# Interface edits in a minibinder against TsaE

The target is the tRNA threonylcarbamoyladenosine biosynthesis protein TsaE from a Gammaproteobacteria bacterium.

Target sequence: MKPLLSESETKNFGFKLAECLCNSPVKSSVIYLKGDLGSGKTTFAKGFLDGMGFLGNVTSPTYTLIEIYNTRVYDVYHIDLYRIDTRKEIIELELHEEPVSSNPFIFLIEWPERGIPDILPPDLEIIFSLGQLSNQRIPDVACNSKKLGNILNCWLK

Starting minibinder sequence: GDEPVKAELLRIMRRLARRGYTAHEIQRAMLRRMEELGLGEAQKRRMDIFVVRWLINEKAKVPRDR

Predicted starting complex, target first:
């Protein structure tokens, strides 16, 4: 994958994915964001929510575990499992089930490895690593769902 | 225990939902309220989960927000 050279490029990477989804017939997607602290996961998520058209302040879910954004097309659940303490807490969040609503939804999950196997499996995984230069971030993308094939072409062209 | 805090938060969340506030706006208000109540770290964490679960279930009953 092409390196992301700045915070702005990382935000735009998330913004473009959101735009592609909003212009598609995709009703739901579970997206895993993997990588170490400071790797760009939250910056990507902020760009994604901007691309979904959310105009308010985006707040990191590190302490709240889940932040809820009702955007024009999707209900976006921005989830951060870094601080999860017990399996009981994961189960109580009910992230192994789709929302009961029929509304289109996105699960955007940071630190998903702390919730596996008690969370929905991913349609899309993005692994951020540090590049050779200190400001570089390298995204590695894995798609686990045929329904996102046109999304990948839109997003990664 | 947790029951008086849950009752207080639930009362406020229901009021805000009836007024048409979004789940995001309600969640921000509950975080502020919990700070005002001075909850300990463990209790705040349990209330964070309580709030977000309620908001998710409440949105399932309502069409897309404005």

All structures and binding outcomes here are computed predictions, with no experimental measurements behind them.

## Contacts around the target's Ile66–Asn70 strand

Trial 1 changes binder Ala23 to Leu, Lys59 to Gln and Asp65 to Ser, and predicted binding is about the same. In helix 2, Ala23 rests against target Ile68, whereas the larger Leu only grazes it. In helix 3, Gln59 gains hydrogen bonds to target Asn70 and Asp75, while Ser65 in the tail gives up a contact with Asn70. These gains and losses may cancel. The starting design remains the reference, the best design so far, on which each new trial is built.

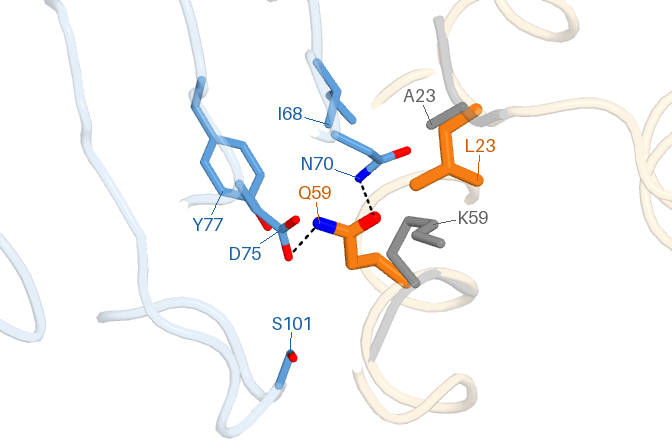
Binder Lys59 to Gln and Ala23 to Leu near target Ile68, Asn70 and Asp75, with old side chains in gray, new ones in orange and target residues in blue. Here and below, any dashes link polar atoms that lie close in one sampled model; the text counts only contacts that most of the models share.

In trial 2, binder His24 to Asp and Arg64 to Tyr are predicted to weaken binding. His24 in helix 2 lies against target Phe54 and Tyr69; Asp loses these contacts and puts a negative charge near target Glu67. In the tail, Tyr64 meets target Ile68 and Asn70 but cannot reproduce the arginine's salt bridge to Asp75. Either charge change could explain the decline, and neither edit is kept.

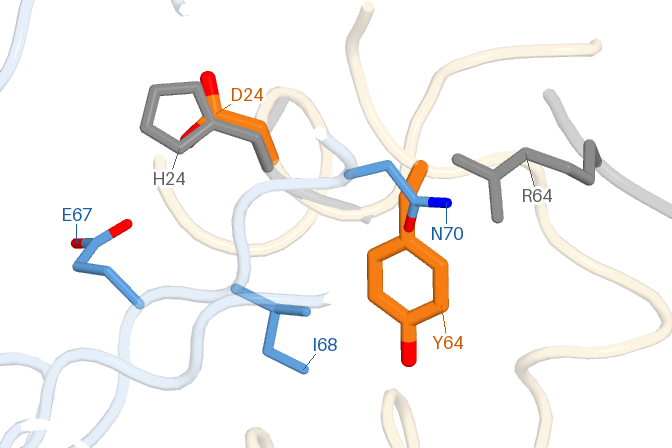
Binder Arg64 to Tyr and His24 to Asp near target Glu67, Ile68 and Asn70, with the old binder laid onto the new pose.

Trial 3 combines binder His24 to Ile, Gln27 to Trp and Ala60 to Gln, giving a far poorer predicted binder. The variant cannot be placed reliably on the target, so its contacts are unknown. In the reference, His24 and Gln27 hydrogen-bond to the backbone of target Asn57 and Ile66, respectively, and Ala60 touches target Ser101. Replacing both polar groups with hydrophobic side chains may unseat helix 2. The edits are dropped.

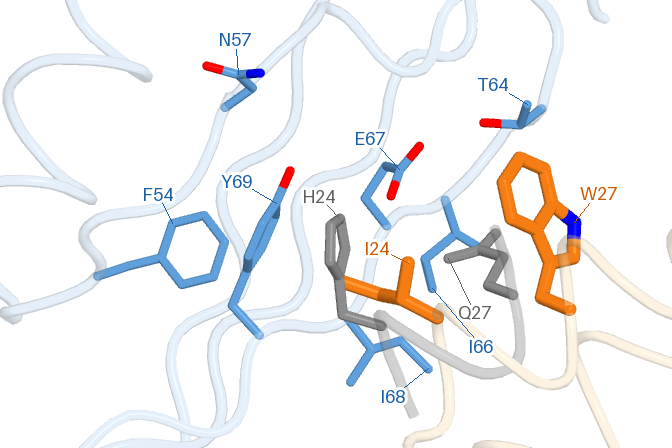
Binder His24 to Ile and Gln27 to Trp, with target Phe54, Asn57, Ile66 and Tyr69.

Trial 4, binder Arg28 to Gln with Ala60 to Pro, leaves predicted binding essentially unchanged. Arg28 in helix 2 contacts target Thr59 and forms a salt bridge with Glu67. Gln still reaches Glu67 through a hydrogen bond, which suggests that a neutral donor can stand in for the charge. Pro60 loses the contact with target Ser101. The reference stays as it is.

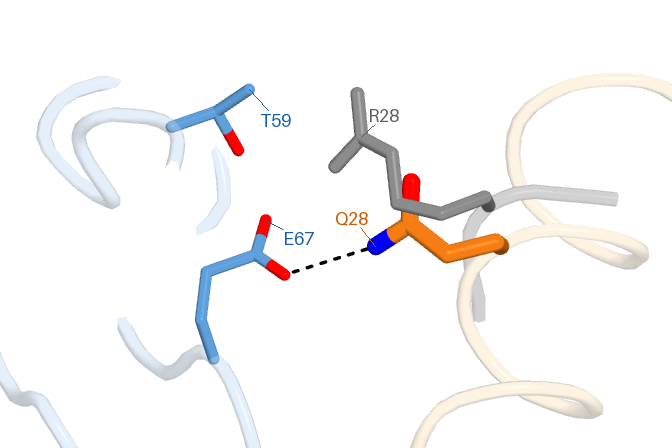
Binder Arg28 to Gln beside target Thr59 and Glu67.

Trial 5 changes binder Arg28 to Tyr and Lys59 to Tyr, and the predicted effect is negative. No dependable model of the complex emerges. Tyrosine cannot preserve the salt bridge from Arg28 to target Glu67, while Lys59 has only glancing contacts to lose. Position 28 is thus a plausible cause, though the pair is not separated. Both edits are discarded.

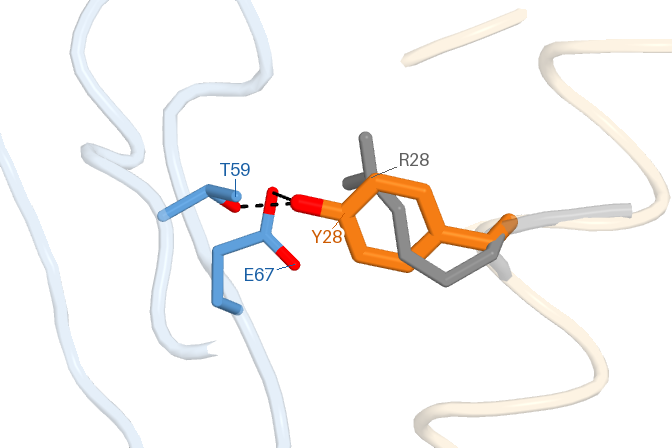
Binder Arg28 to Tyr beside target Thr59 and Glu67.

## Helix 3 and the surface around target Tyr63, Tyr77 and Leu93

Binder Ile56 to Thr and Asp65 to Asn, in trial 6, are predicted to diminish binding. Ile56 sits against target Ile68 and Tyr77, which the smaller, more polar Thr hardly reaches. Asn65 loses the contact with target Asn70, but that loss also occurs in trial 1 without a net penalty. Reduced hydrophobic contact at position 56 is therefore the likelier explanation. Neither edit is retained.

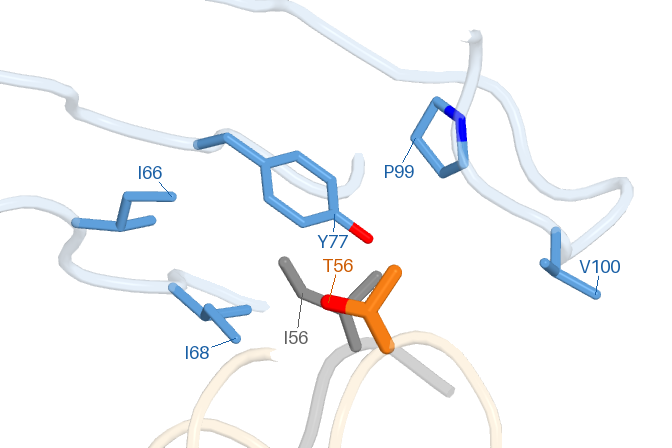
Binder Ile56 to Thr among target Ile68, Tyr77, Pro99 and Val100.

Trial 7 introduces binder Arg45 to Pro, Asp48 to Ser and Ala60 to Gly, and yields a poorer predicted binder. Arg45 forms salt bridges with target Asp85 and Glu89 and a hydrogen bond to the Arg83 backbone; Pro merely brushes target Tyr63. Ser48 gains contact with target Thr64, and Gly60 loses target Ser101. Proline and glycine also tend to destabilize helices, which may add to the cost in helix 3. The reference is unchanged.

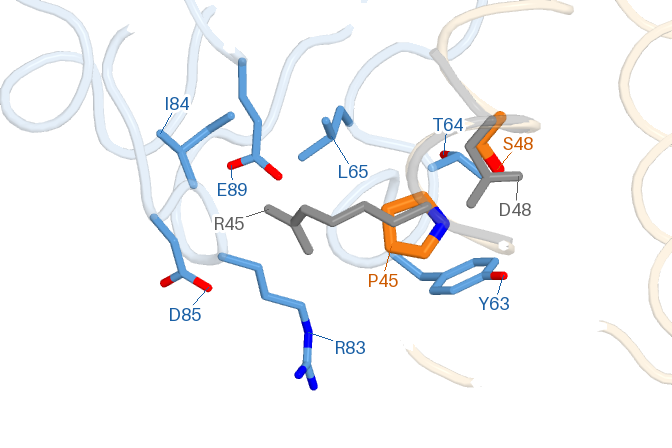
Binder Arg45 to Pro and Asp48 to Ser, with target Tyr63, Thr64, Arg83, Asp85 and Glu89.

Trial 8 makes binder Asp48 to Ser alone, and this is predicted to strengthen binding. Asp48 only skims target Tyr63 and Thr64, whereas Ser hydrogen-bonds to the Tyr63 backbone and settles against Thr64. A small, neutral hydroxyl apparently suits this loop better than a carboxylate does. The result also implies that the decline in trial 7 comes from one or both of the other edits there. The Ser48 design becomes the reference.

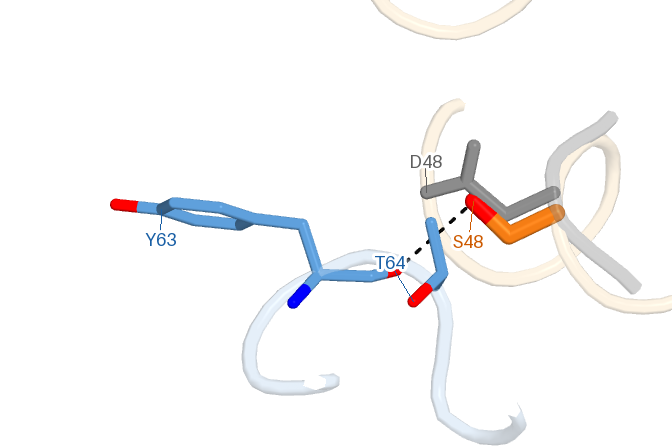
Binder Asp48 to Ser next to target Tyr63 and Thr64.

In trial 9, binder Arg28 to Val and Ile49 to Gln are predicted to weaken binding greatly. The variant's position on the target is uncertain. In the reference, Arg28 bonds to target Thr59 and Glu67, and Ile49 nestles among target Leu65, Glu89, Glu92 and Leu93. The edits remove a polar partner from one site and make a hydrophobic contact polar at the other, possibly loosening both helices. They are not carried forward.

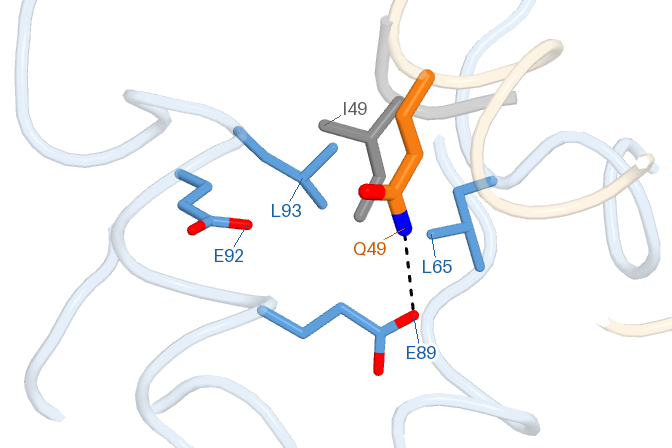
Binder Ile49 to Gln among target Leu65, Glu89, Glu92 and Leu93.

## The flanks near target Asn70 and Glu89–Glu94

Trial 10 changes binder Leu31 to Glu, Ala42 to Ser and Lys59 to Ile, and the predicted effect is positive. Glu31 in helix 2 reaches target Thr64, where Leu only grazed Tyr63, and position 42 has no lasting contact before or after. Ile59 trades a salt bridge with target Asp75 for contact with Asn70. The backbone of binder Ala23 and His24 also gains hydrogen bonds to target Asn70 and Ile68, although Ser48 loses its contacts. Better seating along the strand may explain the gain, but no single edit can be credited. All three enter the reference.

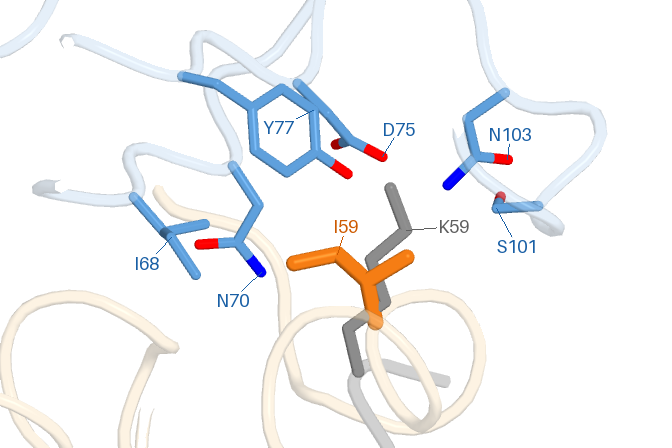
Binder Lys59 to Ile near target Asn70, Asp75 and Ser101.

Trial 11 applies binder Ile49 to Leu, Leu55 to Phe and Ile59 to Thr, producing a much poorer predicted binder. The replaced helix 3 residues contact target Glu89 and Leu93 (Ile49), Ile68 (Leu55) and Asn70 (Ile59). Altering their branching, bulk and polarity together may spoil the fit of this face, but the modelled complex is too uncertain to show how. The edits are set aside.

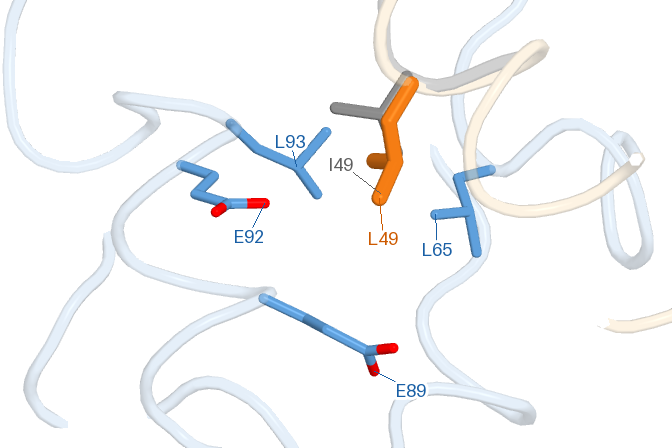
Binder Ile49 to Leu among target Leu65, Glu89, Glu92 and Leu93.

Binder Pro4 to Ala and Asn57 to Phe make up trial 12, which is predicted to diminish binding. Position 4 in helix 1 has no stable target contact in either form. Asn57 in helix 3 lightly touches target Glu94, and Phe finds no consistent partner in this variant. Elsewhere, binder Glu31 and Leu55 lose contacts while Arg45 and Ala60 gain them. These mixed shifts do not clearly explain the result, and the reference stands.

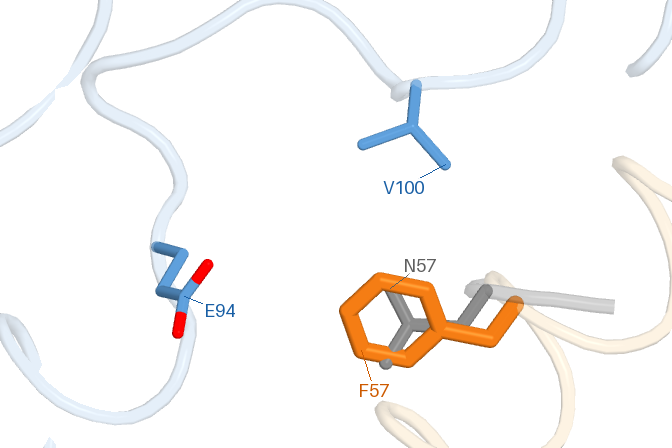
Binder Asn57 to Phe near target Glu94 and Val100.

Trial 13 changes binder Gln27 to His, Arg53 to Trp and Arg64 to Asn, with a strongly negative predicted effect. In the reference, Gln27 hydrogen-bonds to the backbone of target Ile66 and Ile68, while Arg53 and Arg64 form salt bridges with target Glu94 and Asp75. The variant has no trustworthy placement, perhaps because polar anchors in helix 2, helix 3 and the tail are disturbed at once. None of the edits is kept.

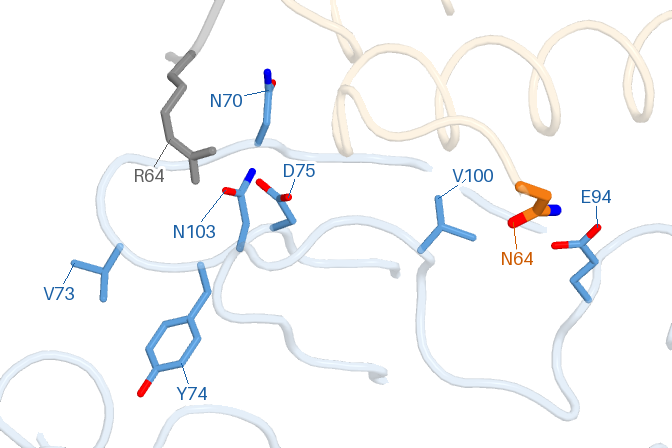
Binder Arg64 to Asn near target Asn70, Tyr74 and Asp75, with the variant laid onto the earlier design's pose.

In trial 14, binder Gln27 to Met, Glu31 to Met and Ile49 to Leu are predicted to weaken binding sharply. Both methionines lie against target Thr64, and Leu49 keeps the isoleucine's partners, target Glu89 and Leu93. The clearest loss is at position 27, where Met cannot make the amide's hydrogen bonds to the target strand. However, Leu49 also appears in trial 11, so a cost from its different shape remains possible. The variant is dropped.

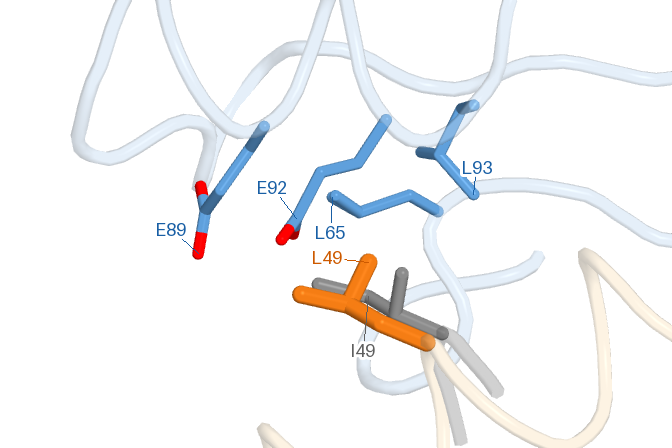
Binder Ile49 to Leu, with target Leu65, Glu89, Glu92 and Leu93.

Trial 15 pairs binder Arg28 to Asn with Ile59 to Thr and gives a poorer predicted binder. Asn28 loses target Thr59 and Glu67; it may be too short to keep the hydrogen bond that Gln makes in trial 4. Thr59 has only faint contacts around target Asn70, and the backbone hydrogen bonds gained by binder Ala23 and His24 in trial 10 disappear. Either edit could contribute, and neither is adopted.

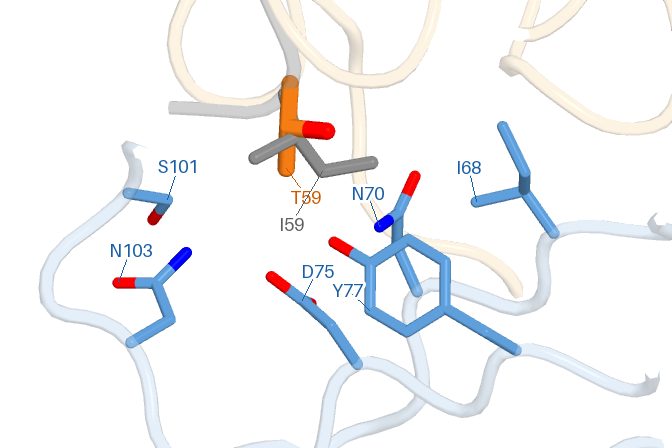
Binder Ile59 to Thr near target Asn70, Asp75, Tyr77 and Asn103.

## The target's Glu94–Val100 segment, the strand and the periphery

Trial 16 changes binder Asn57 to Phe and Glu58 to Asp, and is predicted to boost binding. Where Asn only brushed target Glu94, the Phe ring now lies against Glu94, Glu97 and Pro99, plausibly covering the proline ring and the nonpolar parts of the glutamates. Position 58 has no persistent target contact in either form. Because Phe57 lacks these contacts in trial 12, its value seems to depend on context: Asp58 may help position it, or Ala4 may have been harmful. Phe57 and Asp58 both join the reference.

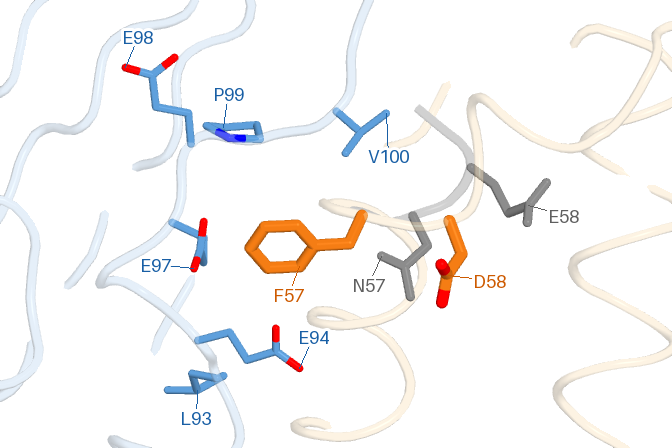
Binder Asn57 to Phe and Glu58 to Asp, with target Glu94, Glu97, Pro99 and Val100.

Trial 17 makes the single binder edit Ile56 to Trp, and the result is a far poorer predicted binder. Ile56 fits against target Tyr77 and Pro99, and its backbone hydrogen-bonds to that of Val100. With Trp, no reliable bound arrangement is found, probably because the indole is too large for the site. Together with trial 6, this suggests a preference for a medium-sized hydrophobic side chain. Ile56 stays.

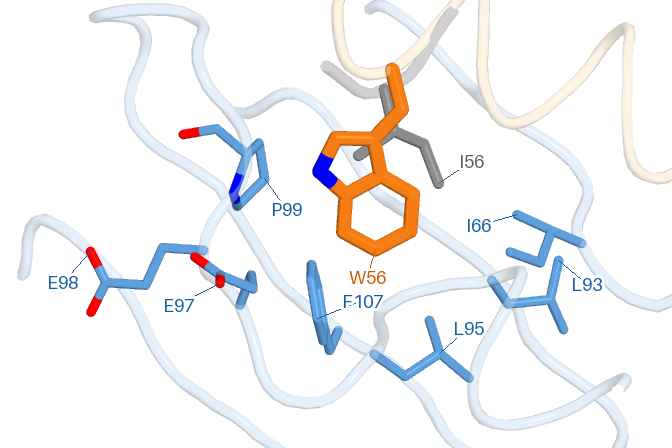
Binder Ile56 to Trp among target Ile66, Leu93, Pro99 and Phe107.

For trial 18, binder Ala23 to Gly, Val52 to Lys and Leu55 to Ala, the predicted effect is negative. Gly23 keeps the backbone hydrogen bond to target Asn70 but loses Ile68, which Ala55 also scarcely reaches. Lys52 maintains the valine's contact with target Ile66 and adds a hydrogen bond to its backbone, while binder Gln27 loses its own bond there. Thinner hydrophobic cover from positions 23 and 55 may contribute, as may the new charge beside Ile66. The reference is retained.

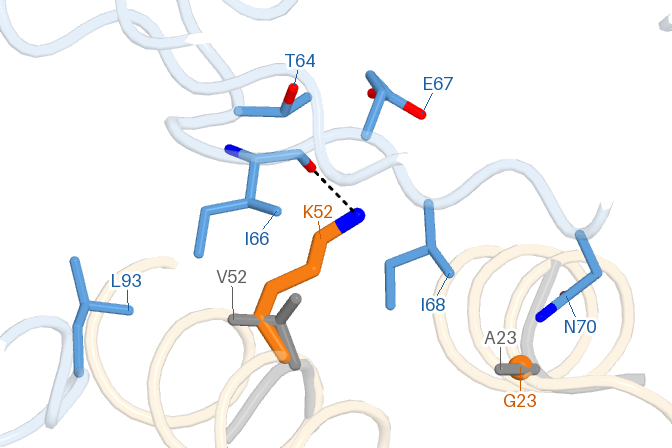
Binder Val52 to Lys and Ala23 to Gly along target Ile66, Ile68 and Asn70.

Trial 19 changes binder Gly1 to Ser, and the predicted effect is about neutral. Neither residue engages the target from the N-terminus, consistent with a position outside the interface. The edit is not carried forward.

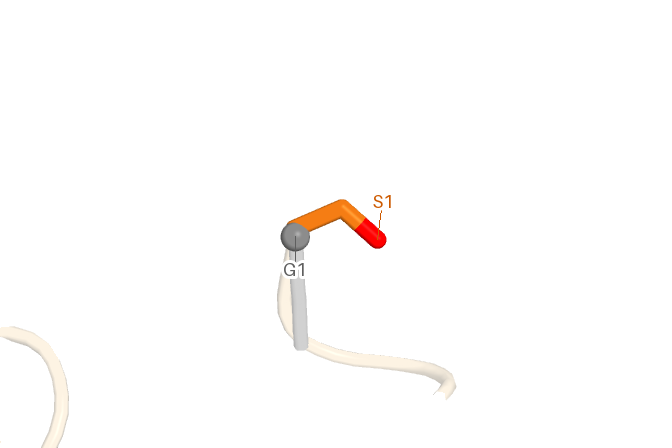
Binder Gly1 to Ser, with no target residue close enough to be drawn.

## The interface as a whole

The best design is the reference from trial 16, a far better predicted binder than the starting design. It carries Leu31 to Glu, Ala42 to Ser, Asp48 to Ser, Asn57 to Phe, Glu58 to Asp and Lys59 to Ile.

Final sequence: GDEPVKAELLRIMRRLARRGYTAHEIQRAMERRMEELGLGESQKRRMSIFVVRWLIFDIAKVPRDR

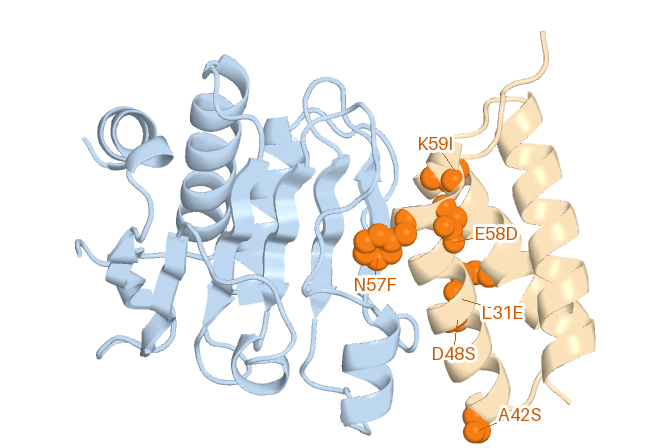
The whole final complex, with the target in pale blue, the binder in pale orange and side chains that differ from the start as orange spheres.

The predictions favor a binder that meets the target's Ile66–Asn70 strand with both hydrogen bonds and hydrophobic contact. On binder helix 2, this means His24 against target Phe54 and Tyr69, the Gln27 amide on the strand backbone, and a long hydrogen-bond donor at position 28, Arg or Gln, for target Glu67. Binder Ala23, Val52 and Leu55 supply nonpolar cover for target Ile66 and Ile68.

On binder helix 3, the favored pattern places Ile49 against target Leu93 and a medium-sized hydrophobic residue, Ile56, against target Tyr77 and Pro99. Binder Arg45 pairs with target Asp85 and Glu89, and Arg53 with target Glu94. Small, neutral Ser48 is the only predicted gain isolated by a single edit; Ile59 and Phe57 are favored only as parts of combinations.

The predictions most directly disfavor the bulk of Trp at binder position 56. The combined edits also argue against an acid at position 24, losing the amide at 27, short or aromatic residues at 28, proline at 45, replacing Ile49, and shrinking the side chains that cover target Ile68.